# Designing a nanobody against a Streptomyces ferredoxin

The target was a Streptomyces protein annotated as a ferredoxin, possibly one domain of it. The site was a mostly helical surface with adjoining loops, and the binder was a nanobody, numbered here sequentially along its chain.

Target sequence: MAETTTPTDVPTGALPLPLPALGMLSDAHRRGSRCAWCSTALTAETAVDAGERTAEDGGQLFPRGCRRCAAVAAYRLLQQHAPACDVCKVSAACPTAVAAVRLMREGGL

Starting nanobody: QVQLVESGGGLVQVGGSLRLSCVVSGSISDLLVMGWYRQAPGKRREMVADIPSDGSTNYAGSVKGRFTISRDNAKKTSYLQMNNVKPEDTGVYYCRLYSYGLYWGQGTQVTVSS

Computed backbone of the complex, before any changes:
Amino acid sequence: MAETTTPTDVPTGALPLPLPALGMLSDAHRRGSRCAWCSTALTAETAVDAGERTAEDGGQLFPRGCRRCAAVAAYRLLQQHAPACDVCKVSAACPTAVAAVRLMREGGL
Amino acid sequence: QVQLVESGGGLVQVGGSLRLSCVVSGSISDLLVMGWYRQAPGKRREMVADIPSDGSTNYAGSVKGRFTISRDNAKKTSYLQMNNVKPEDTGVYYCRLYSYGLYWGQGTQVTVSS
Repeated sequence: MAETTTPTDVPTGALPLPLPALGMLSDAHRRGSRCAWCSTALTAETAVDAGERTAEDGGQLFPRGCRRCAAVAAYRLLQQHAPACDVCKVSAACPTAVAAVRLMREGGL
Repeated sequence: QVQLVESGGGLVQVGGSLRLSCVVSGSISDLLVMGWYRQAPGKRREMVADIPSDGSTNYAGSVKGRFTISRDNAKKTSYLQMNNVKPEDTGVYYCRLYSYGLYWGQGTQVTVSS
């Protein structure tokens, strides 16, 4: 039973983190029950949303990661994003950079 | 107000050495990752090296073995030691800080001459 369907708790907060190679995604990785990077089992308290997406086969993926792996992925994302982003060149408040840095901090990086 | 101030740039001969410094000033205490990027004429800005707060280091392949990054957390300073420099190391070197956001310095010119 869906307790509430607030439209704001799903799409706007998720930073689409770069995933490992997609060819070996198991059902557990597609559902987000195991970390996309290290395969550790996730709980509601430990899981970090890695950004919902559609696979090449048309299936919907809900990938998640542990805090440490998500932090490393966010760090890698920023290494590529920052030199290419005009907002980051003039502002510390780029939404992508702020979201990525938050994940890095939360994962102990 | 947070400021990143680079120093140490200039002219250096091929095979020589140069040390860059970046001091973070202002009311900011959480220095997650300090790093250096560079931009050669006509090219995109690229990562050179960075160093998270735990002291682990990351380098671009083109500088690994020649450049060393370090940081002094008490002084809010990062250092880039550039050894055995090559002409392709010429460019503007930018200090980078990841904290609650992402900050850049204004850049310091490094020119490698033969």

All structures and binding effects described here were computed, and none was measured in the laboratory. Each design was made from the current lead and compared with it.

## P52F + Y100A

The first design replaced the binder's Pro52 in CDR2 and Tyr100 in CDR3. Neither had contacts to assign, because the starting nanobody had no reliable placement on the target.

Predicted affinity was much higher, and this became the current lead. Phe52 lay against the target's Tyr75 and Leu109, while Ala100 only grazed Val98 and Arg105. The new ring may have supplied a hydrophobic anchor, or removing the tyrosine may have relieved crowding; the pairing left the credit undivided.

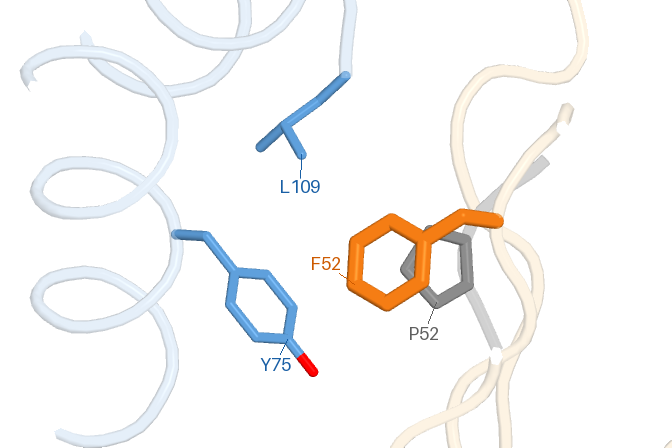
P52F beside target Tyr75 and Leu109, with the old side chain gray, the new one orange and target residues blue. Each close-up shows one of several predicted models, with close polar atoms joined by dashes; only those that persist from model to model count as bonds in the text.

## L102K

The binder's Leu102, in CDR3, rested on the target's Leu78 and Ala97. Changing it to lysine was expected to hurt binding greatly. The model could no longer place the nanobody with confidence, probably because a charged amine was poorly suited to this nonpolar patch.

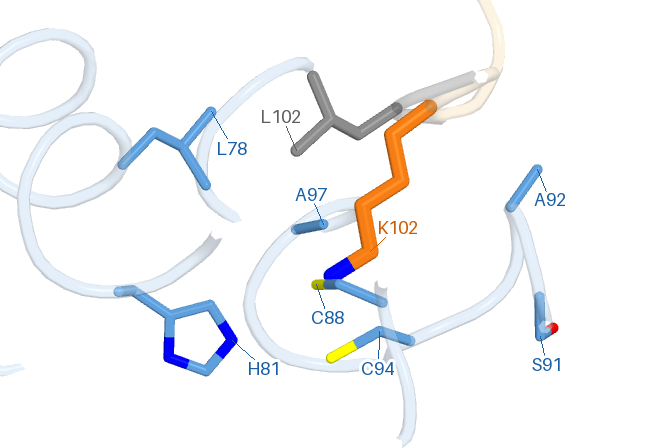
L102K laid onto the lead's pose, near target Leu78, Cys88 and Ala97.

## Y98K

Lysine next replaced CDR3 Tyr98, which contacted the target's Tyr75, Leu78 and Met104 and hydrogen-bonded to Gln79. The modelled interaction became much weaker, and no dependable pose emerged. A flexible, charged chain presumably could not replace a ring that offered both a broad packing face and a well-placed hydroxyl.

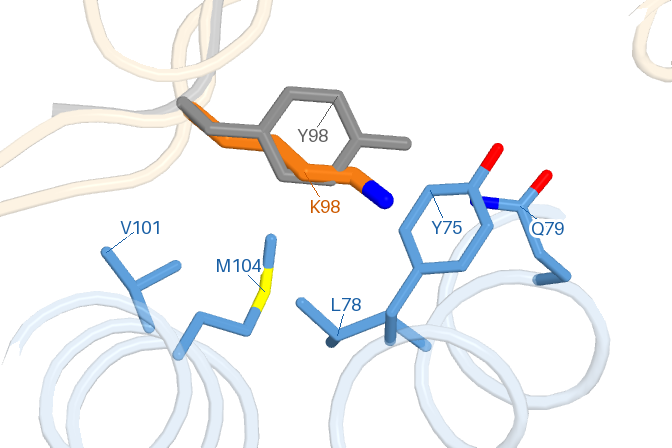
Y98K laid onto the lead's pose, among target Tyr75, Leu78, Gln79 and Met104.

## L32I + Y103I

In the lead, CDR1 Leu32 leaned on the target's Met104 and Arg105, and CDR3 Tyr103 covered Ala92. With isoleucine at both positions, predicted affinity was lower. Ile32 kept only Arg105, and Ile103 hardly reached Ala92. Packing thinned in both places, so either substitution could have been responsible.

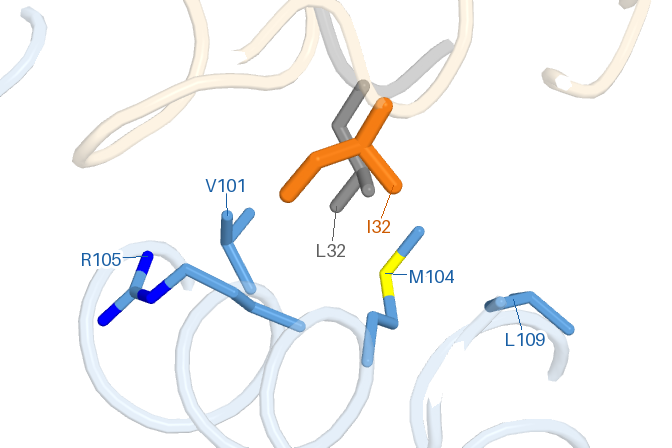
L32I beside target Met104 and Arg105.

## F52L + G101R

This design changed the binder's Phe52, seated on the target's Tyr75 and Leu109, and Gly101, which skimmed Ala92, Val98 and Val101. The pair was expected to hurt badly, and left the binding mode undefined. Arginine may have been too large and charged for the space beside those nonpolar residues, though losing the ring at 52 could also have mattered.

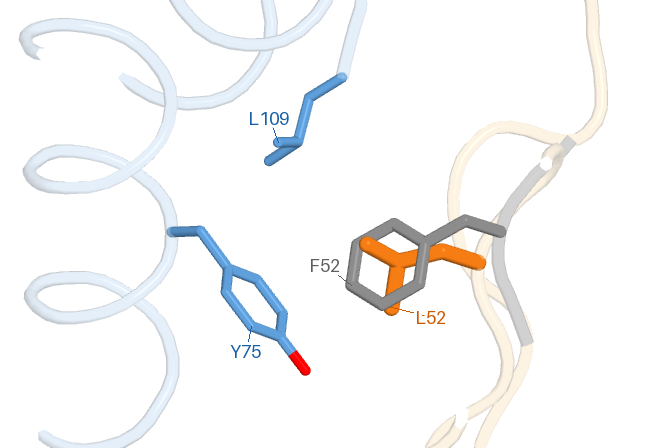
F52L beside target Tyr75 and Leu109.

## L32K

Here the binder's Leu32, the neighbour of target Met104 and Arg105, became lysine on its own. The modelled interaction weakened. Lys32 merely brushed Arg105 and Leu109, and the binder's Tyr37 and Tyr98 both lost their hydrogen bonds to Gln79. Giving up the methionine contact while bringing a positive charge near an arginine likely unsettled the wider interface.

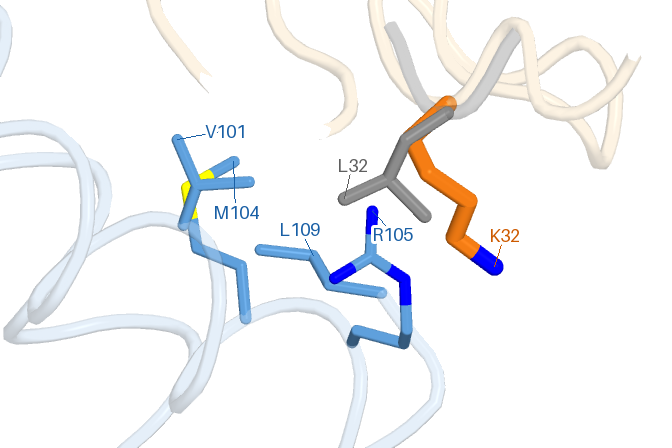
L32K near target Met104, Arg105 and Leu109.

## M34T + L102S

The binder's Met34, in CDR1, had no persistent target contact, whereas Leu102 sat on Leu78 and Ala97. Substituting both gave a much lower predicted affinity.

Thr34 likewise stayed clear of the target. Ser102 made only glancing contact with Cys88, Ser91, Ala92 and Ala97, and the Tyr37 and Tyr98 bonds to Gln79 disappeared. Serine was probably too small and polar for the patch, although an effect of Thr34 on the nanobody's own structure could not be excluded.

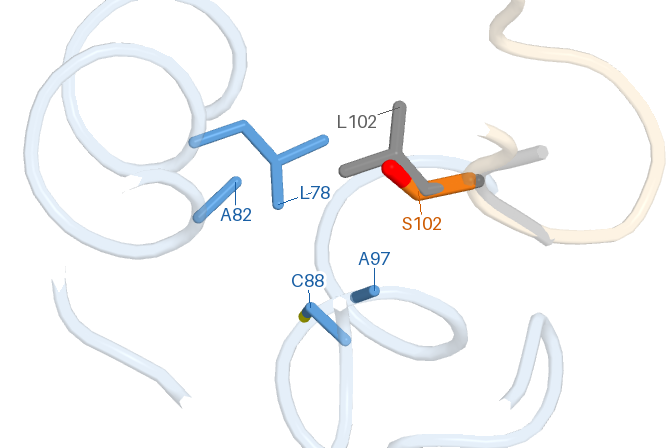
L102S near target Leu78, Ala82, Cys88 and Ala97.

## F52M + S53G

Two CDR2 residues changed together: Phe52, which met the target's Tyr75 and Leu109, and Ser53, which lightly touched Leu109. This was expected to hurt binding. Met52 retained Tyr75 alone, Gly53 still grazed Leu109, and both tyrosine bonds to Gln79 were lost. Trading a rigid ring for a flexible chain, with a glycine next door, may have loosened the loop.

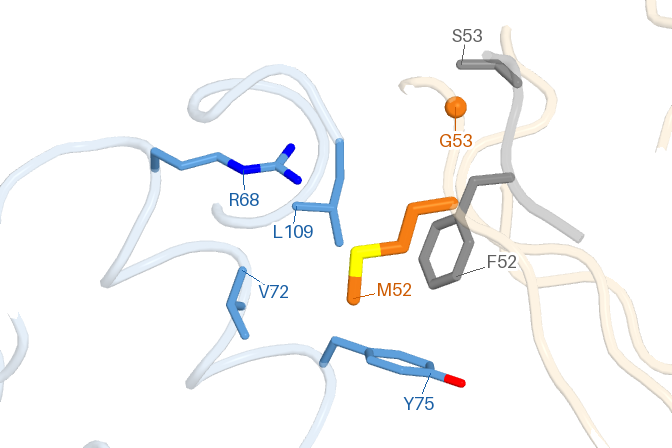
F52M + S53G near target Arg68, Val72, Tyr75 and Leu109.

## S53N + S99F

The binder's Ser53 lay at the fringe of target Leu109, and CDR3 Ser99 hydrogen-bonded through its backbone to Arg105. After both were replaced, predicted affinity was essentially unchanged, and the lead was kept. Asn53 and Phe99 reproduced the old contacts. A backbone bond can survive a change of side chain, which may explain why even phenylalanine was accommodated.

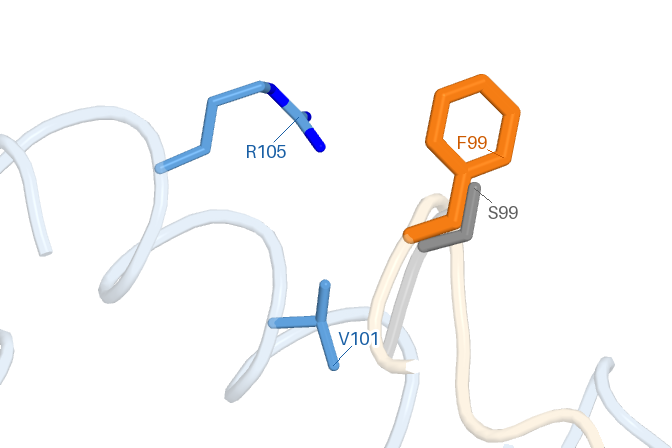
S99F beside target Val101 and Arg105.

## Y98W + S99N

This pair altered the binder's Tyr98, with its Gln79 bond and packing on Tyr75, Leu78 and Met104, and Ser99, with its backbone bond to Arg105. The modelled interaction was far weaker.

Trp98 kept the packing but not the hydrogen bond, and Asn99 only skimmed Val101 and Arg105. The binder's Leu102 also moved from Ala97 to Ala82 and Cys88. CDR3 seemed to have settled differently, giving up both polar attachments.

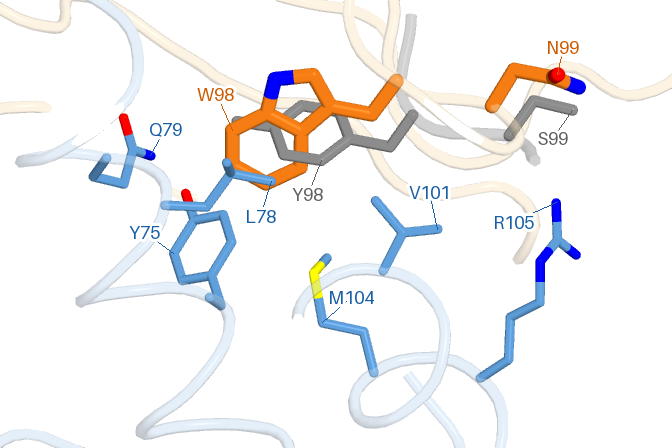
Y98W + S99N near target Tyr75, Leu78, Gln79, Met104 and Arg105.

## L32I + F52I

Isoleucine replaced both the binder's Leu32, on target Met104 and Arg105, and Phe52, on Tyr75 and Leu109. Predicted affinity fell sharply.

Ile32 held both partners and Ile52 only Tyr75, but the pose shifted. The binder gained packing of Val33 on Met104 and Arg45 on Lys89, plus a salt bridge from Arg44 to Asp86. It lost the Tyr37 bond to Gln79 and the contacts of Asp50 and Asn58 with Tyr75. Those losses apparently outweighed the gains.

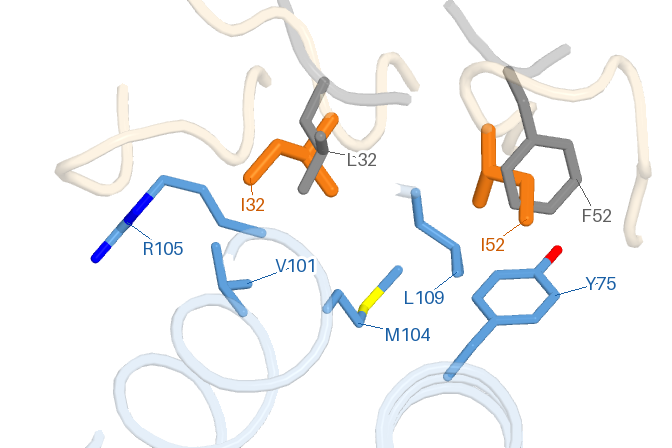
L32I + F52I near target Tyr75, Met104, Arg105 and Leu109.

## L32V + S99T

The binder's Leu32 and Ser99 both engaged target Arg105, the first by packing that extended to Met104, the second through its backbone. Valine and threonine in their places were expected to hurt.

Val32 touched Met104, Arg105 and Leu109, while the binder's Val33 gained Met104 and Asp54 formed a salt bridge with Arg68. However, Thr99 lacked the backbone bond, and both tyrosines let go of Gln79. Added peripheral contacts again seemed poor compensation for central hydrogen bonds.

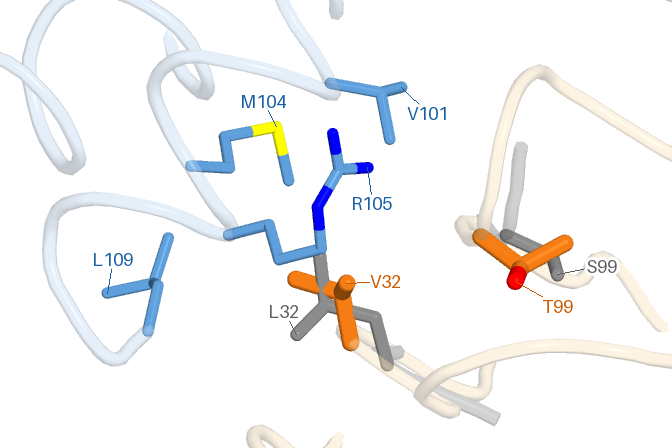
L32V + S99T near target Val101, Met104, Arg105 and Leu109.

## R96E

This substitution reversed the charge of the binder's Arg96, a CDR3 residue in marginal contact with the target's Leu78 and Ala82. The modelled interaction weakened greatly, with no convincing placement remaining. Such slight contacts did not explain the result; the arginine may have supported the loop's conformation.

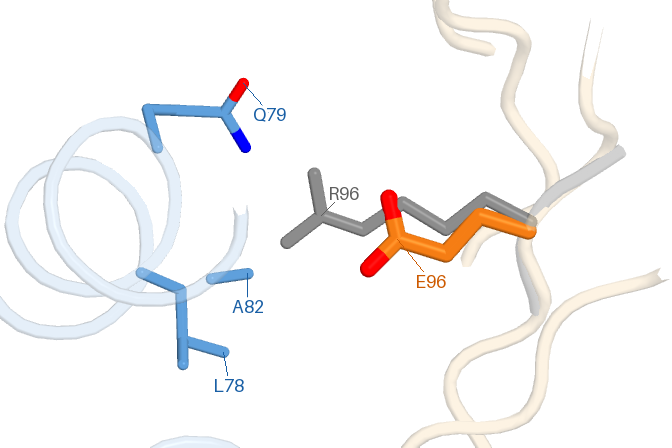
R96E laid onto the lead's pose, near target Leu78, Gln79 and Ala82.

## Y98G + L102W

The binder's Tyr98 spanned target Tyr75, Leu78, Gln79 and Met104, and Leu102 adjoined it on Leu78 and Ala97. With one shrunk and the other enlarged, predicted affinity was far lower. No trustworthy complex formed. Glycine removed the ring and hydroxyl, and tryptophan may have overfilled its site, but the effects could not be separated.

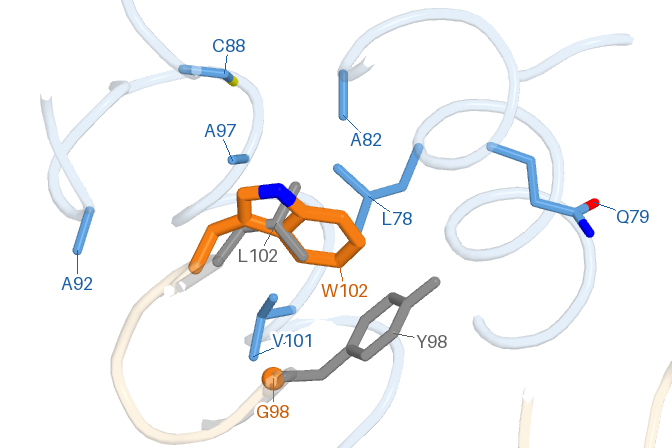
Y98G + L102W near target Leu78, Gln79, Ala82, Cys88 and Ala97.

## L102I

The binder's Leu102, in contact with target Leu78 and Ala97, was exchanged for its isomer. The modelled interaction grew stronger, and this design became the current lead.

Ile102 kept both partners and added Ala82 and Cys88. The binder's Tyr37 gained a hydrogen bond to the Gln79 backbone and Asp50 also bonded to Gln79, although Arg45 came close to the like-charged Lys89. Branching nearer the backbone probably fitted the patch better and let the neighbouring polar groups settle.

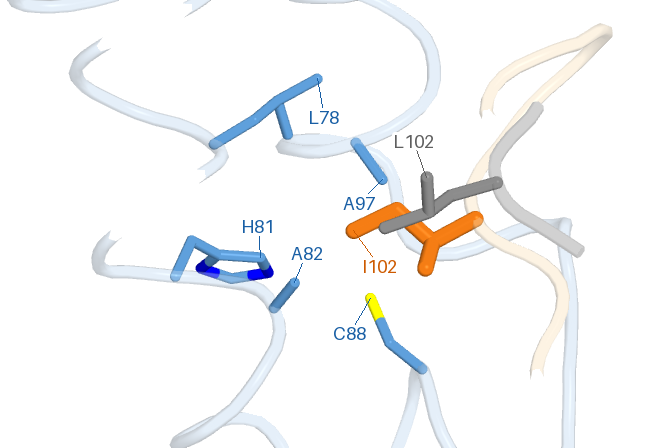
L102I among target Leu78, His81, Ala82, Cys88 and Ala97.

## Y98W

In the new lead, the binder's Tyr98 lay against Tyr75, Leu78 and Met104 and hydrogen-bonded to both Gln79 and the Leu78 backbone. Tryptophan alone was expected to hurt severely, and was not carried forward.

Trp98 preserved the packing but made neither bond. Tyr37 also lost both bonds to Gln79, and relief of the Arg45 approach to Lys89 did not compensate. Aromatic bulk alone thus appeared insufficient: tyrosine's size and hydroxyl suited this spot.

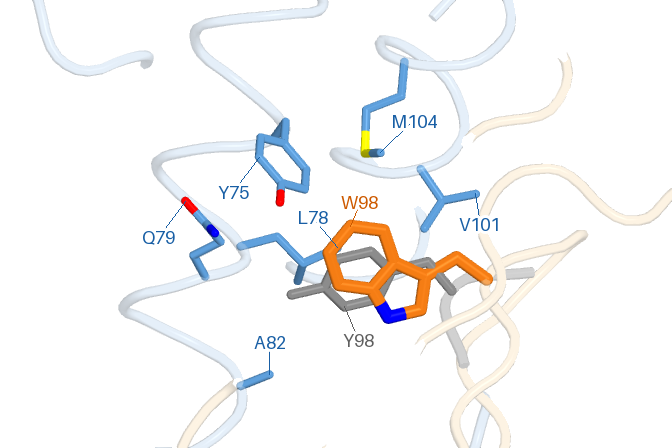
Y98W among target Tyr75, Leu78, Gln79 and Met104.

## The resulting nanobody

The best design carried P52F + Y100A + L102I. It had a confidently modelled interface and much higher predicted affinity than the start.

Final sequence: QVQLVESGGGLVQVGGSLRLSCVVSGSISDLLVMGWYRQAPGKRREMVADIFSDGSTNYAGSVKGRFTISRDNAKKTSYLQMNNVKPEDTGVYYCRLYSAGIYWGQGTQVTVSS

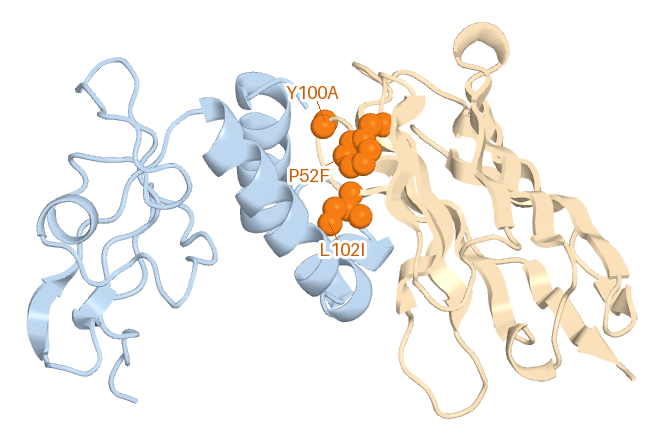
The whole final complex, with the target pale blue, the binder pale orange and side chains differing from the start as orange spheres.

## What this target wanted from a binder

The predictions favored hydrophobic packing around a hydrogen-bonded centre. Binder position 98 needed tyrosine, covering the target's Tyr75, Leu78 and Met104 while bonding to Gln79 and the Leu78 backbone. The binder's Tyr37 and Asp50 also held Gln79, and Asp50 and Asn58 bonded to Tyr75. Position 102 did best with a medium-sized aliphatic side chain, isoleucine over leucine, against Leu78, Ala82, Cys88 and Ala97.

Around these, the models favored Leu32 on Met104 and Phe52 on Tyr75, though position 52 was never changed alone. The binder's Asp30 formed a salt bridge with Arg105, which the Ser99 backbone also held, while Tyr103 packed on Ala92 and framework Trp104 on Ala82 and Lys89. Positions 53 and 99 tolerated asparagine and phenylalanine together, without predicted gain.

The predictions argued against lysine at 32, 98 or 102, glutamate at 96, tryptophan at 98, and gaining peripheral contacts at the expense of the hydrogen bonds to the target's Gln79.